# Shaping an antibody against a bacterial dehydratase

The target is a putative pterin-4-alpha-carbinolamine dehydratase from bacteria. The site spans an exposed strand, nearby loops and two helices, and the binder is an antibody Fv. All structures and binding effects here are inferred by computation, not observed.

Target: MAALLSDIEIQRMLGKISGWSRKGDTITKTFQFKDFLSAIDFVGGVSGVAEKANHHPDIDIRYNKVTFTLSTHSESGITQKDLDMAAQIDHVLETQPPV

Starting design: VH: EVQLVESGGGLVQPGGSLRLSCAASGFTLGSHEMNWVRQAPGKGLEWVGEIRNLLGTITTHYAESVKGRFTISRDDSKNSLYLQMNSLKTEDTAVYYCARLYDVIPIEDGKPLLGSPWGQGTTVTVSS VL: DIVMTQTPLSLSVTPGQPASISCKSSQSLVNEGGENQLNWVLQKPGQSPQRLIYEASNRDSGVPDRFSGSGSGTDFTLKISRVEAEDVGVYYCMQDLSPPTFGQGTKLEIK

The predicted pose of the binder on its target:
């Protein structure tokens, strides 16, 4: 059970992640890939993360562009689950070899 | 801190073989399209081939000039890709680079996520 | 293969003067998503190539704003508003719409 975040909390959390913007009771980000297959492959990677977290974005695919929209429907707004999933989606693309 | 480092170049006779290596650090190969590009002495850049791993399937493509003689492979446990060159010809003499030529763009950021790194190159000389 | 044709093949420029390089492709570089898959790459003397411009007009990180790219479809231009000594090298246009191909290169020298 996650509690709704305040407007100030959301603003602060969005400042800690890149490219996610708020639209009402949702946060959203769009990624551009080389082609359709690359976009689908990324969605596949995100789907595994979303299923493991039991929290799923809305996903819109337009050829090489994928838009994720996150909210917590049971709370009618944005919770920490949404911000955590946003960070995990970004992490699917991050590559960090051991230093 | 993203880095690509090629190795394995050297002198070889026509008809011989060489295997080049490219070690990636600062990112995992993952689903990135990786490329080999070469540059003959005093000449421009020429694409050699690519390797992708998308949806669990490895695919490769080659320039016509090397098709059938060169094979690109990867080893994810070593975060490395390779170029096996067989039946070498004098016109294969070049500096060989590995590179990531395309990168995903988070549109709201207005810039590519990881950039387009190239290695320092490794020299292959095919000569009698 | 998509043929990339650059002009001129060499430039000699007084520092502070502008420079312009043209790149023409044998077919349109616009992908289904609407992006021009045209890049500009610089190889400085003794160095590996580095990307300057992606998608015809976007500067890569750390590229000075004196570099600008323009054009669409089959005709593209790289401009340097004020050439500096560090800009010497060979400039290539490169398409990545299909198997990548490069222009012949344009060598930029300081006069």
């Amino acid at each position: 059970m996650a509690a709704l975040l305040s407007d100030i909390e959301i603003q602060r959390m969005l400042g800690k992640i890149s490219g996610w913007s708020r639209k009402g009771d949702t946060i959203t980000k769009t990624f551009q890939f080389k082609d359709f297959l690359s976009a689908i492959d990324f969605v596949g990677g995100v789907s595994g993360v979303a299923e493991k977290a039991n929290h799923h974005p809305d996903i819109d695919i337009r050829y090489n562009k994928v838009t994720f929209t996150l909210s917590t429907h049971s709370e009618s707004g944005i919770t920490q689950k949404d911000l955590d999933m946003a960070a995990q989606i970004d992490h699917v693309l991050e590559t960090q070899p051991p230093v | 801190e993203v880095q690509l480092v090629e190795s394995g170049g050297g002198l070889v006779q026509p008809g011989g073989s060489l295997r080049l290596s490219c070690a990636a650090s600062g990112f995992t190969l993952g689903s990135h399209e990786m490329n080999w590009v070469r540059q003959a002495p005093g000449k421009g850049l020429e694409w050699v081939g690519e390797i992708r791993n998308l949806l669990g399937t490895i695919t490769t493509h080659y320039a016509e000039s090397v098709k059938g003689r060169f094979t690109i492979s990867r080893d994810d446990s070593k975060n490395s890709l390779y170029l096996q060159m067989n039946s070498l010809k004098t016109e294969d003499t070049a500096v060989y680079y590995c590179a990531r030529l395309y990168d995903v763009i988070p549109i709201e950021d207005g810039k590519p996520l990881l950039g387009s790194p190239w290695g320092q190159g490794t020299t292959v000389t095919v000569s009698s | 293969d998509i043929v990339m044709t650059q002009t001129p093949l060499s430039l000699s420029v007084t520092p502070g003067q502008p420079a312009s390089i043209s790149c023409k492709s044998s077919q349109s570089l616009v992908n289904e998503g609407g992006e021009n898959q045209l890049n500009w790459v610089l190889q400085k003397p003794g160095q590996s190539p580095q990307r300057l411009i992606y998608e015809a007009s976007n500067r890569d990180s750390g590229v000075p704003d004196r570099f600008s790219g323009s054009g669409s479809g089959t005709d593209f231009t790289l401009k340097i508003s004020r050439v500096e000594a560090e800009d010497v090298g060979v400039y290539y246009c490169m398409q990545d719409l299909s198997p990548p191909t490069f222009g012949q290169g344009t060598k930029l020298e300081i006069k």

Numbering is sequential along each chain. Binder residues are marked VH or VL, and unmarked residues belong to the target. Each step modifies the baseline, the best design so far, and is kept only if it ranks higher.

## The helices and the rim

Q: VH Thr28 grazes Thr95, VH Leu54 rests on Leu37 and Asp41, and VL Glu55 hydrogen-bonds to Gln32. What comes of serine, lysine and glutamine in their respective places?

A: The predicted effect is negative. Serine gains a backbone bond to Thr95 and glutamine still reaches Gln32, but lysine touches only Leu37. Its charge, forming no salt bridge, may suit that greasy spot poorly.

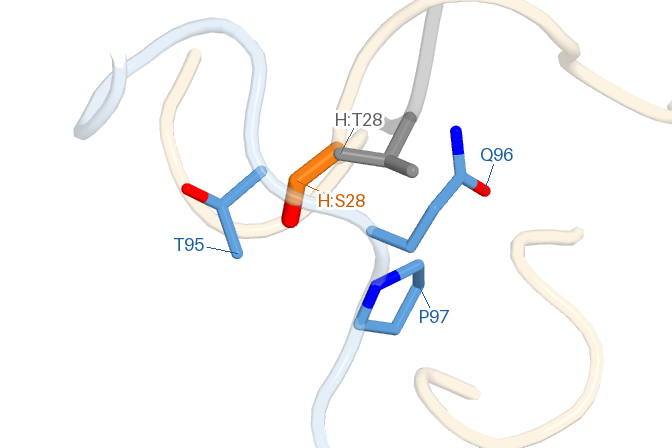
Serine (orange) in place of VH Thr28 (gray), with target residues Thr95, Gln96 and Pro97 in blue. Here and below, any dashes link polar atoms that lie close in one sampled model; a bond that most other predictions lack is treated as absent in the text.

Q: What about tyrosine in place of the same VH Leu54, with lysine in place of VL Gly33, whose backbone bonds to Lys65?

A: This design ranks lower. Tyrosine lies against Leu37 and Ile40, and lysine against Arg62 and Tyr63. The Lys65 bond and contacts with Asp41 disappear, and added positive charge near Arg62 may also hurt.

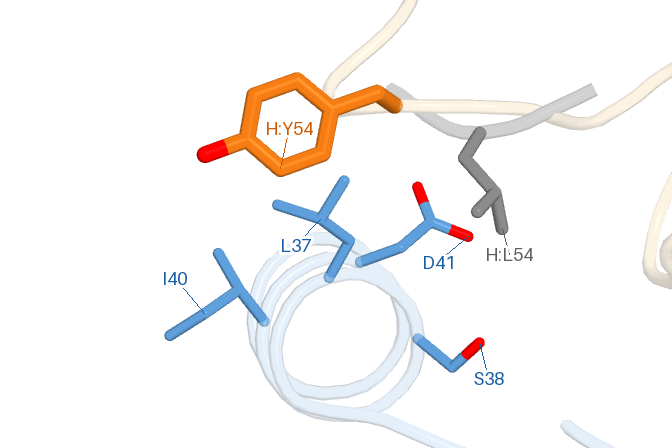
Tyrosine in place of VH Leu54, near Leu37, Ile40 and Asp41.

## The exposed strand and its neighbors

Q: VH Tyr102 lies against Phe33 and Lys34 and bonds to their backbone, VH Pro106 touches Phe31, and VH Asp109 bonds to Ser18 and Gly19. How do tryptophan, valine and leucine fare in their respective places?

A: The calculation favors them, and all three enter the baseline. Tryptophan keeps the packing without the bonds, valine meets Lys29, and leucine covers Ser18 and Gly19. VH Glu108 gains a bond to Thr30, suggesting a better fit along the strand, though no single substitution can be credited.

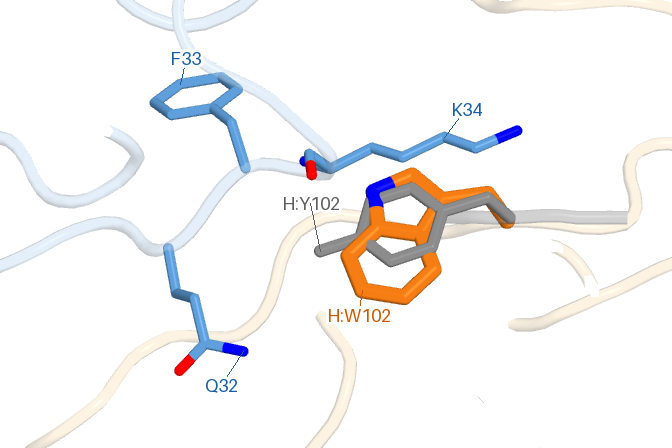
Tryptophan in place of VH Tyr102, near Gln32, Phe33 and Lys34.

Q: What follows from tyrosine in place of VH Trp102, which leans on Phe33 and Lys34, and asparagine in place of VH Leu55, which touches Leu37, Ile40 and Asp41?

A: The predicted effect is neutral. Tyrosine bonds to the backbone from Gln32 to Lys34, while asparagine retains only a backbone bond to Asp41. Gain and loss may cancel.

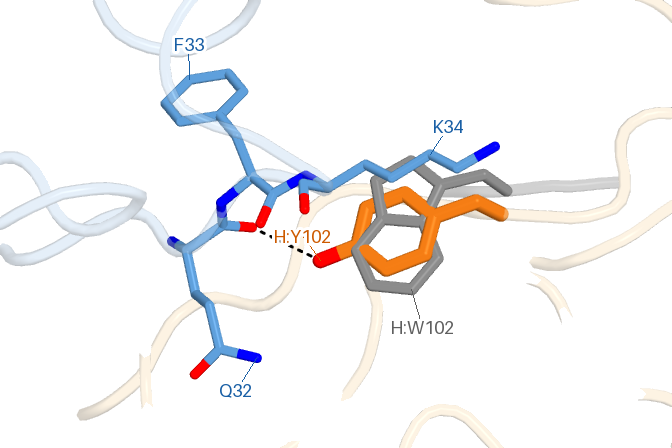
Tyrosine in place of VH Trp102, near Gln32, Phe33 and Lys34.

Q: What about alanine in place of VH Val106, which touches Lys29, and glycine in place of VH Glu108, which contacts Gly19 and Lys29 and bonds to Thr30?

A: A weaker binder is expected. Alanine only brushes the strand and glycine loses hold of it. Glycine may also make the loop floppier.

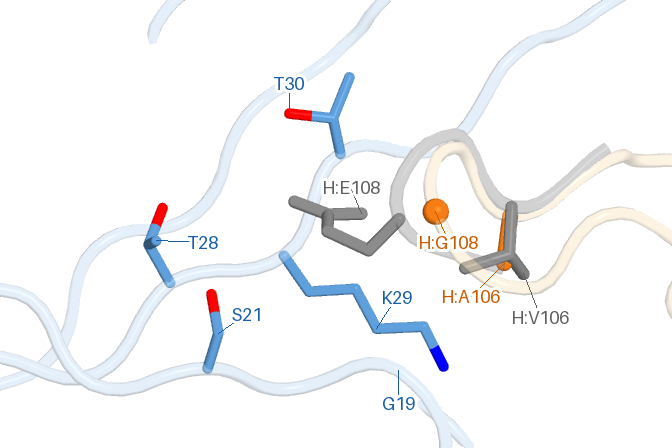
Alanine and glycine in place of VH Val106 and VH Glu108, near Gly19, Lys29 and Thr30.

Q: VH Leu113 rests on Leu93, while VL Glu35 touches Gln32, bonds to Asn64 and forms a salt bridge with Lys65. What do serine and threonine do in their respective places?

A: The design ranks far lower. Serine makes no lasting contact, and threonine merely skims Gln32. Losing a hydrophobic contact and a polar network together probably explains the large drop.

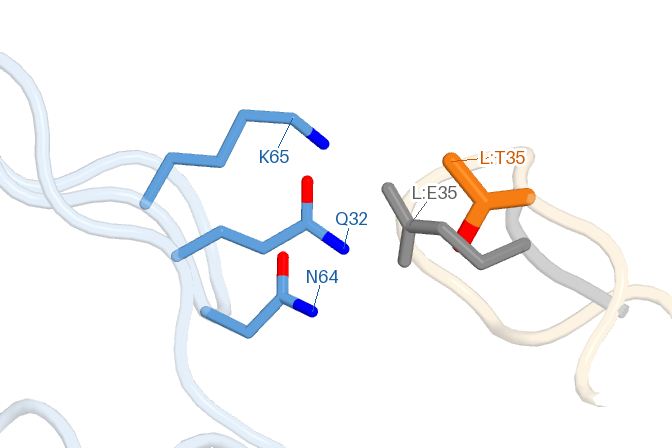
Threonine in place of VL Glu35, near Gln32, Asn64 and Lys65.

Q: And leucine in place of that VL Glu35, with lysine in place of VH Thr28, now resting on Glu94?

A: The pair is expected to reduce affinity. Lysine meets Thr95, while leucine hardly reaches Gln32 and Asn64. Leucine cannot pair with Lys65, which again suggests that the glutamate matters.

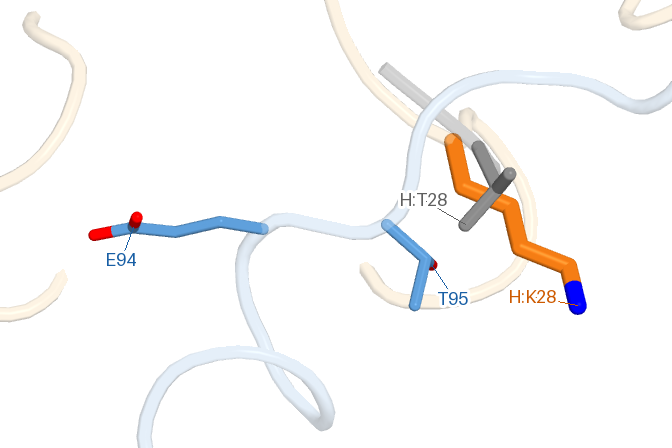
Lysine in place of VH Thr28, near Glu94 and Thr95.

Q: What happens with histidine in place of VH Gly26, which has no stable contact, and valine in place of VH Ile105, which lies against Gln32 and bonds to its backbone?

A: The ranking hardly moves. Histidine finds no partner, and valine gives up the packing but keeps the backbone bond, perhaps the more important contact.

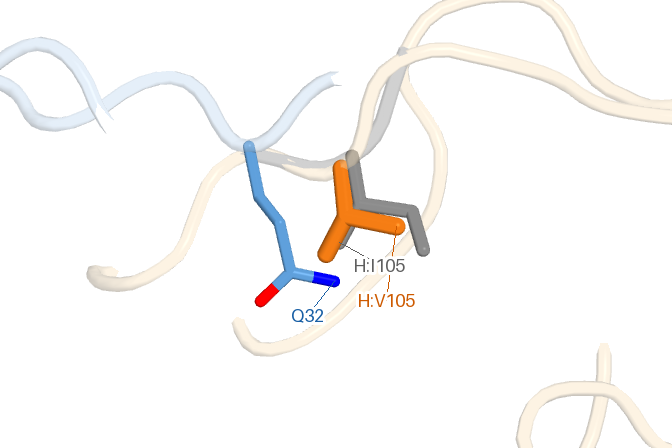
Valine in place of VH Ile105, beside Gln32.

## The surface around Asp41 and Leu93

Q: VH Ser31 bonds to Asp41, VL Glu32 leans on Tyr63, and VL Ser98 has no lasting partner. What about threonine, aspartate and glutamine in their respective places?

A: The calculation shows no preference. Threonine loses Asp41 and grazes Val92, aspartate keeps Tyr63, and glutamine stays free. That particular Asp41 bond seems dispensable.

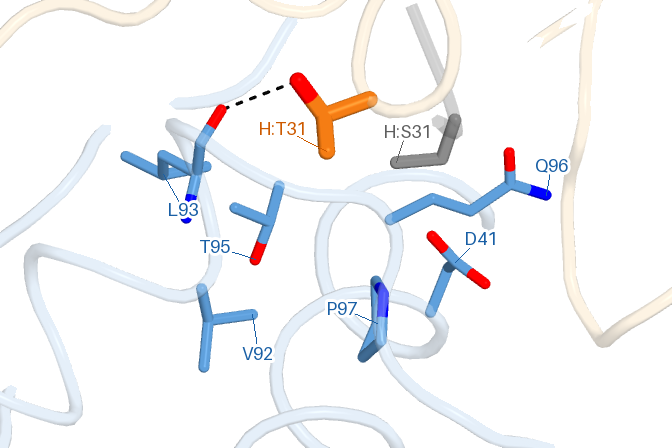
Threonine in place of VH Ser31, near Asp41, Val92 and Leu93.

Q: What comes of phenylalanine in place of VH Leu54, which touches Leu37 and Asp41, with tyrosine in place of VH Trp102, which covers Phe33 and Lys34?

A: This is expected to be a stronger binder and becomes the baseline. Phenylalanine covers Leu37 and Ile40, tyrosine bonds to the backbone of Gln32 and Phe33, and VH Asn53 takes over bonding to Asp41. A nonpolar ring plausibly suits the helix, although tyrosine reached the same patch in a disfavored pair, so its hydroxyl or the accompanying substitutions may matter.

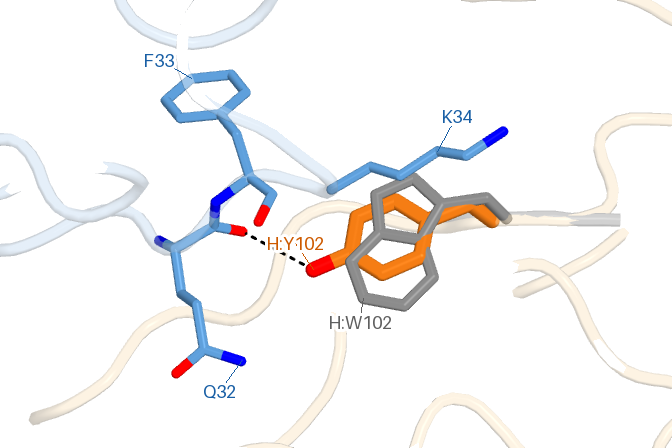
Tyrosine in place of VH Trp102, beside Gln32, Phe33 and Lys34.

Q: VH Ser31 now touches Leu93 and bonds to the Val92 backbone, while VH Glu50 brushes Lys34. How do glycine and tyrosine fare in their respective places?

A: They are disfavored by the calculation. Glycine only grazes Asp41, tyrosine makes no stable contact, and VH Asn53 loses its Asp41 bond. The lost contacts, or tyrosine's bulk, could be responsible.

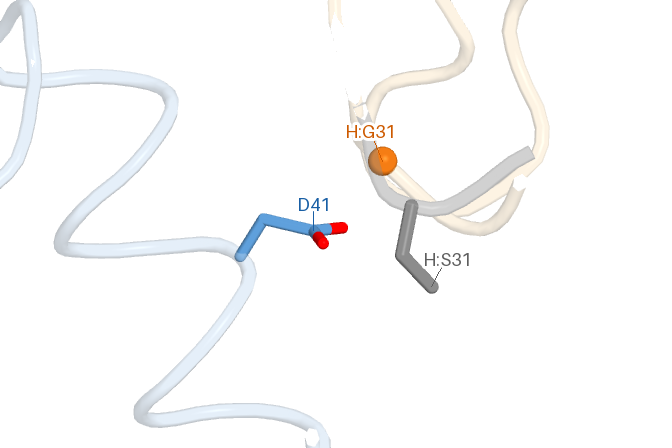
Glycine in place of VH Ser31, near Asp41, with the old binder laid onto the new pose.

Q: What about leucine in place of VH Phe54, which covers Leu37 and Ile40, and aspartate in place of VH Leu109, which rests on Gly19?

A: The predicted effect is strongly negative. Leucine trades Ile40 for Asp41, aspartate bonds to Ser18, and VH Asn53 lets go of Asp41. Nonpolar coverage at one or both spots appears worth more than the polar contacts regained.

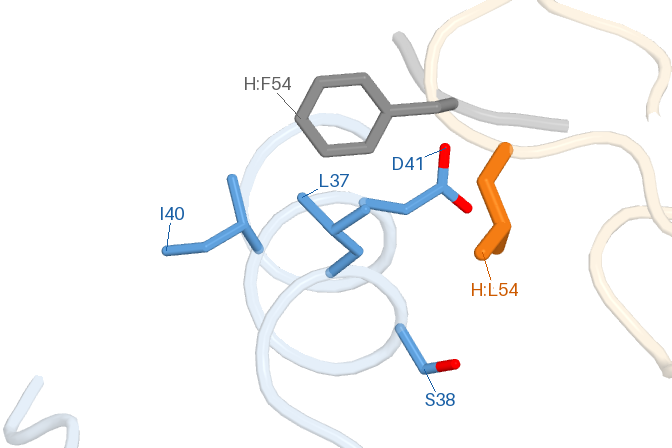
Leucine in place of VH Phe54, near Leu37, Ile40 and Asp41.

Q: What follows from leucine in place of VH Thr28, now backbone-bonded to Leu93, and phenylalanine in place of VL Ser98, which skims Lys34?

A: Predicted affinity is about the same. Leucine settles on Thr95, and phenylalanine finds no partner. Both positions seem peripheral.

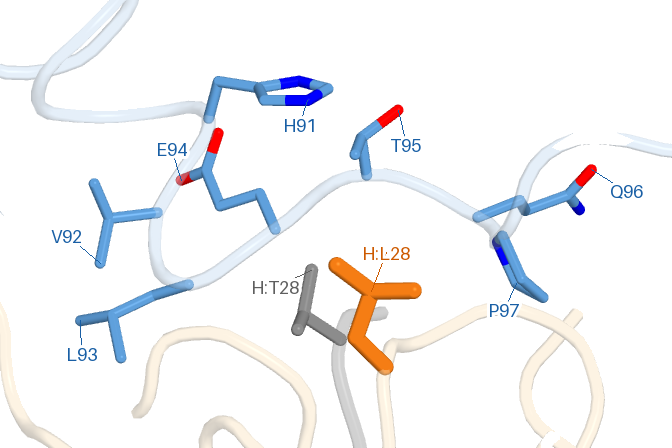
Leucine in place of VH Thr28, near Leu93, Glu94 and Thr95.

## Across the site, from helix to Tyr63

Q: VH Leu55 bonds through its backbone to Asp41, VH Val106 touches Lys29, and VL Glu32 meets Tyr63. What do glutamate, asparagine and tryptophan do in their respective places?

A: The design ranks far lower. Its position on the target cannot be modelled reliably, so contacts offer no explanation. Repulsion between glutamate and Asp41 is only a guess.

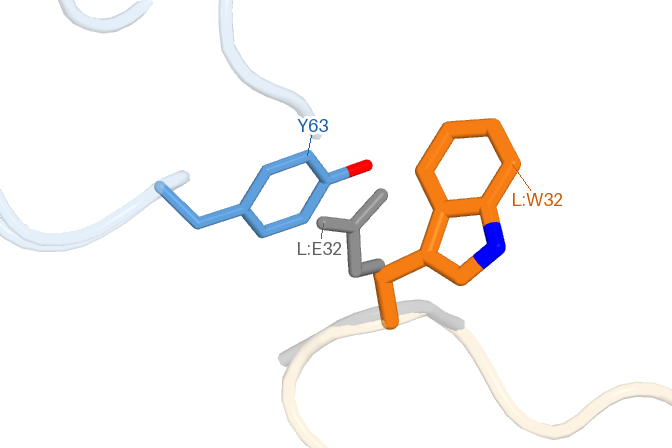
Tryptophan in place of VL Glu32, near Tyr63, with the variant laid onto the earlier pose.

Q: What about lysine in place of that VH Leu55, with tyrosine in place of VH Glu108, which lies along Lys29 and bonds to Thr30?

A: A much weaker binder is expected. Lysine scarcely reaches Ile40 and Asp41, and VH Asn53 loses its bond there. Tyrosine moves to Gly19 and Ser21, and abandoning Thr30 is probably costly.

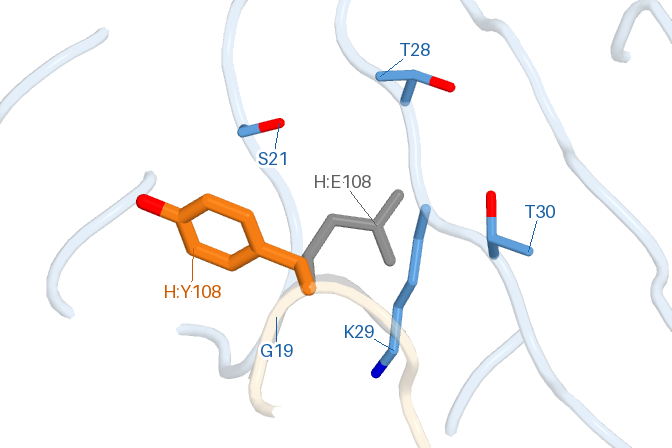
Tyrosine in place of VH Glu108, near Gly19, Ser21, Lys29 and Thr30.

Q: What happens with tyrosine in place of VH Val104, nestled among Phe31, Phe33 and Leu93, and aspartate in place of VH Val106, against Lys29?

A: The calculation strongly disfavors the pair. Aspartate forms a salt bridge with Lys29, but tyrosine loses Phe31, and VH Glu108 loses Lys29 and its bond to the Thr30 backbone. The ring may be too large, and the aspartate may displace the nearby glutamate.

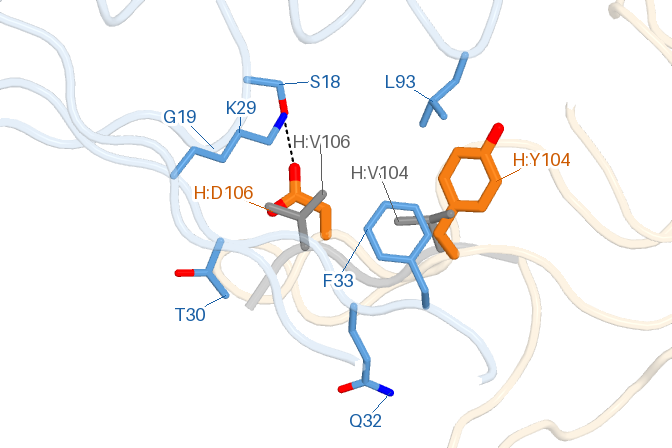
Tyrosine and aspartate in place of VH Val104 and VH Val106, near Lys29, Phe33 and Leu93.

Q: What comes of glutamine in place of VH Asn53, which bonds to Asp41, and alanine in place of VL Gly33, whose backbone bonds to Lys65?

A: The pair is expected to enhance affinity and joins the baseline. Glutamine both bonds to Asp41 and rests against it, alanine exchanges Lys65 for Tyr63, and VL Glu35 now bonds to Gln32. Either small extension may fill spare room.

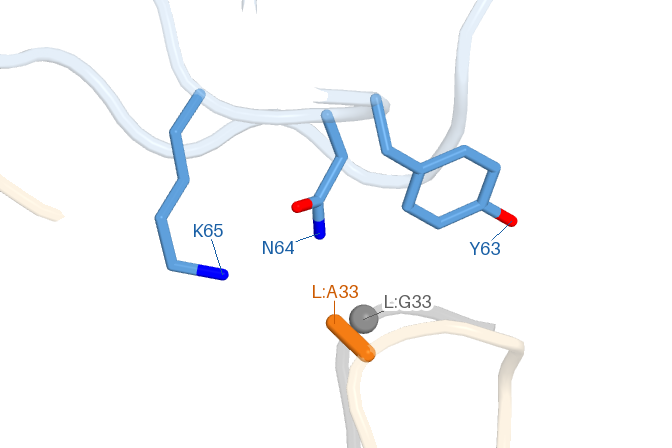
Alanine in place of VL Gly33, near Tyr63, Asn64 and Lys65.

Q: VH Phe54 covers Leu37 and Ile40, while VH Tyr102 lies on Phe33 and Lys34 and bonds to the nearby backbone. How do histidine and aspartate fare in their respective places?

A: The predicted effect is negative. Histidine keeps the packing and adds an Asp41 bond, but aspartate touches only Lys34, and some contacts with Val92 and Leu93 vanish. These losses probably outweigh the new bond.

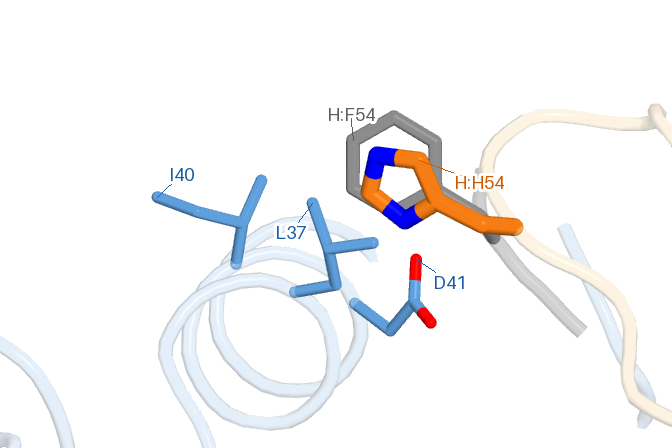
Histidine in place of VH Phe54, near Leu37, Ile40 and Asp41.

## The whole interface

The best design ranks far higher than the start. It carries VH Gln53, VH Phe54, VH Val106, VH Leu109 and VL Ala33.

Final design: VH: EVQLVESGGGLVQPGGSLRLSCAASGFTLGSHEMNWVRQAPGKGLEWVGEIRQFLGTITTHYAESVKGRFTISRDDSKNSLYLQMNSLKTEDTAVYYCARLYDVIVIELGKPLLGSPWGQGTTVTVSS VL: DIVMTQTPLSLSVTPGQPASISCKSSQSLVNEAGENQLNWVLQKPGQSPQRLIYEASNRDSGVPDRFSGSGSGTDFTLKISRVEAEDVGVYYCMQDLSPPTFGQGTKLEIK

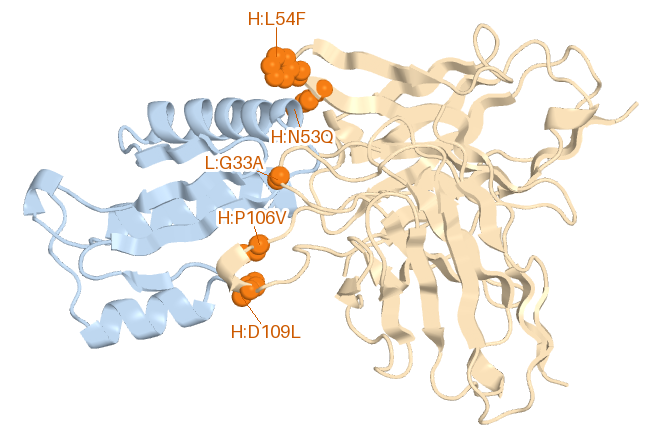
The final complex, with the target pale blue, the binder pale orange and side chains that differ from the start as orange spheres.

The predictions favor a binder that pairs with the exposed strand, with VH Ile105 and VH Ile107 bonding backbone to backbone with Gln32 and Thr30. Around them, they favor an aromatic ring at VH 102, compact hydrophobic side chains at VH 104 and VH 106, glutamate at VH 108 for Thr30, and leucine at VH 109.

On the helices, they prefer glutamine at VH 53 for Asp41, a nonpolar ring at VH 54 for Leu37 and Ile40, and leucine at VH 113 for Leu93. VL contributes a small side chain at position 33 against Tyr63 and glutamate at position 35 for Asn64 and Lys65.

Since substitutions came in groups, each preference is an inference. The predictions argue against charge at VH 54 or VH 55, bulk at VH 104, polar residues at VH 106, and removing VH Glu108 or VL Glu35.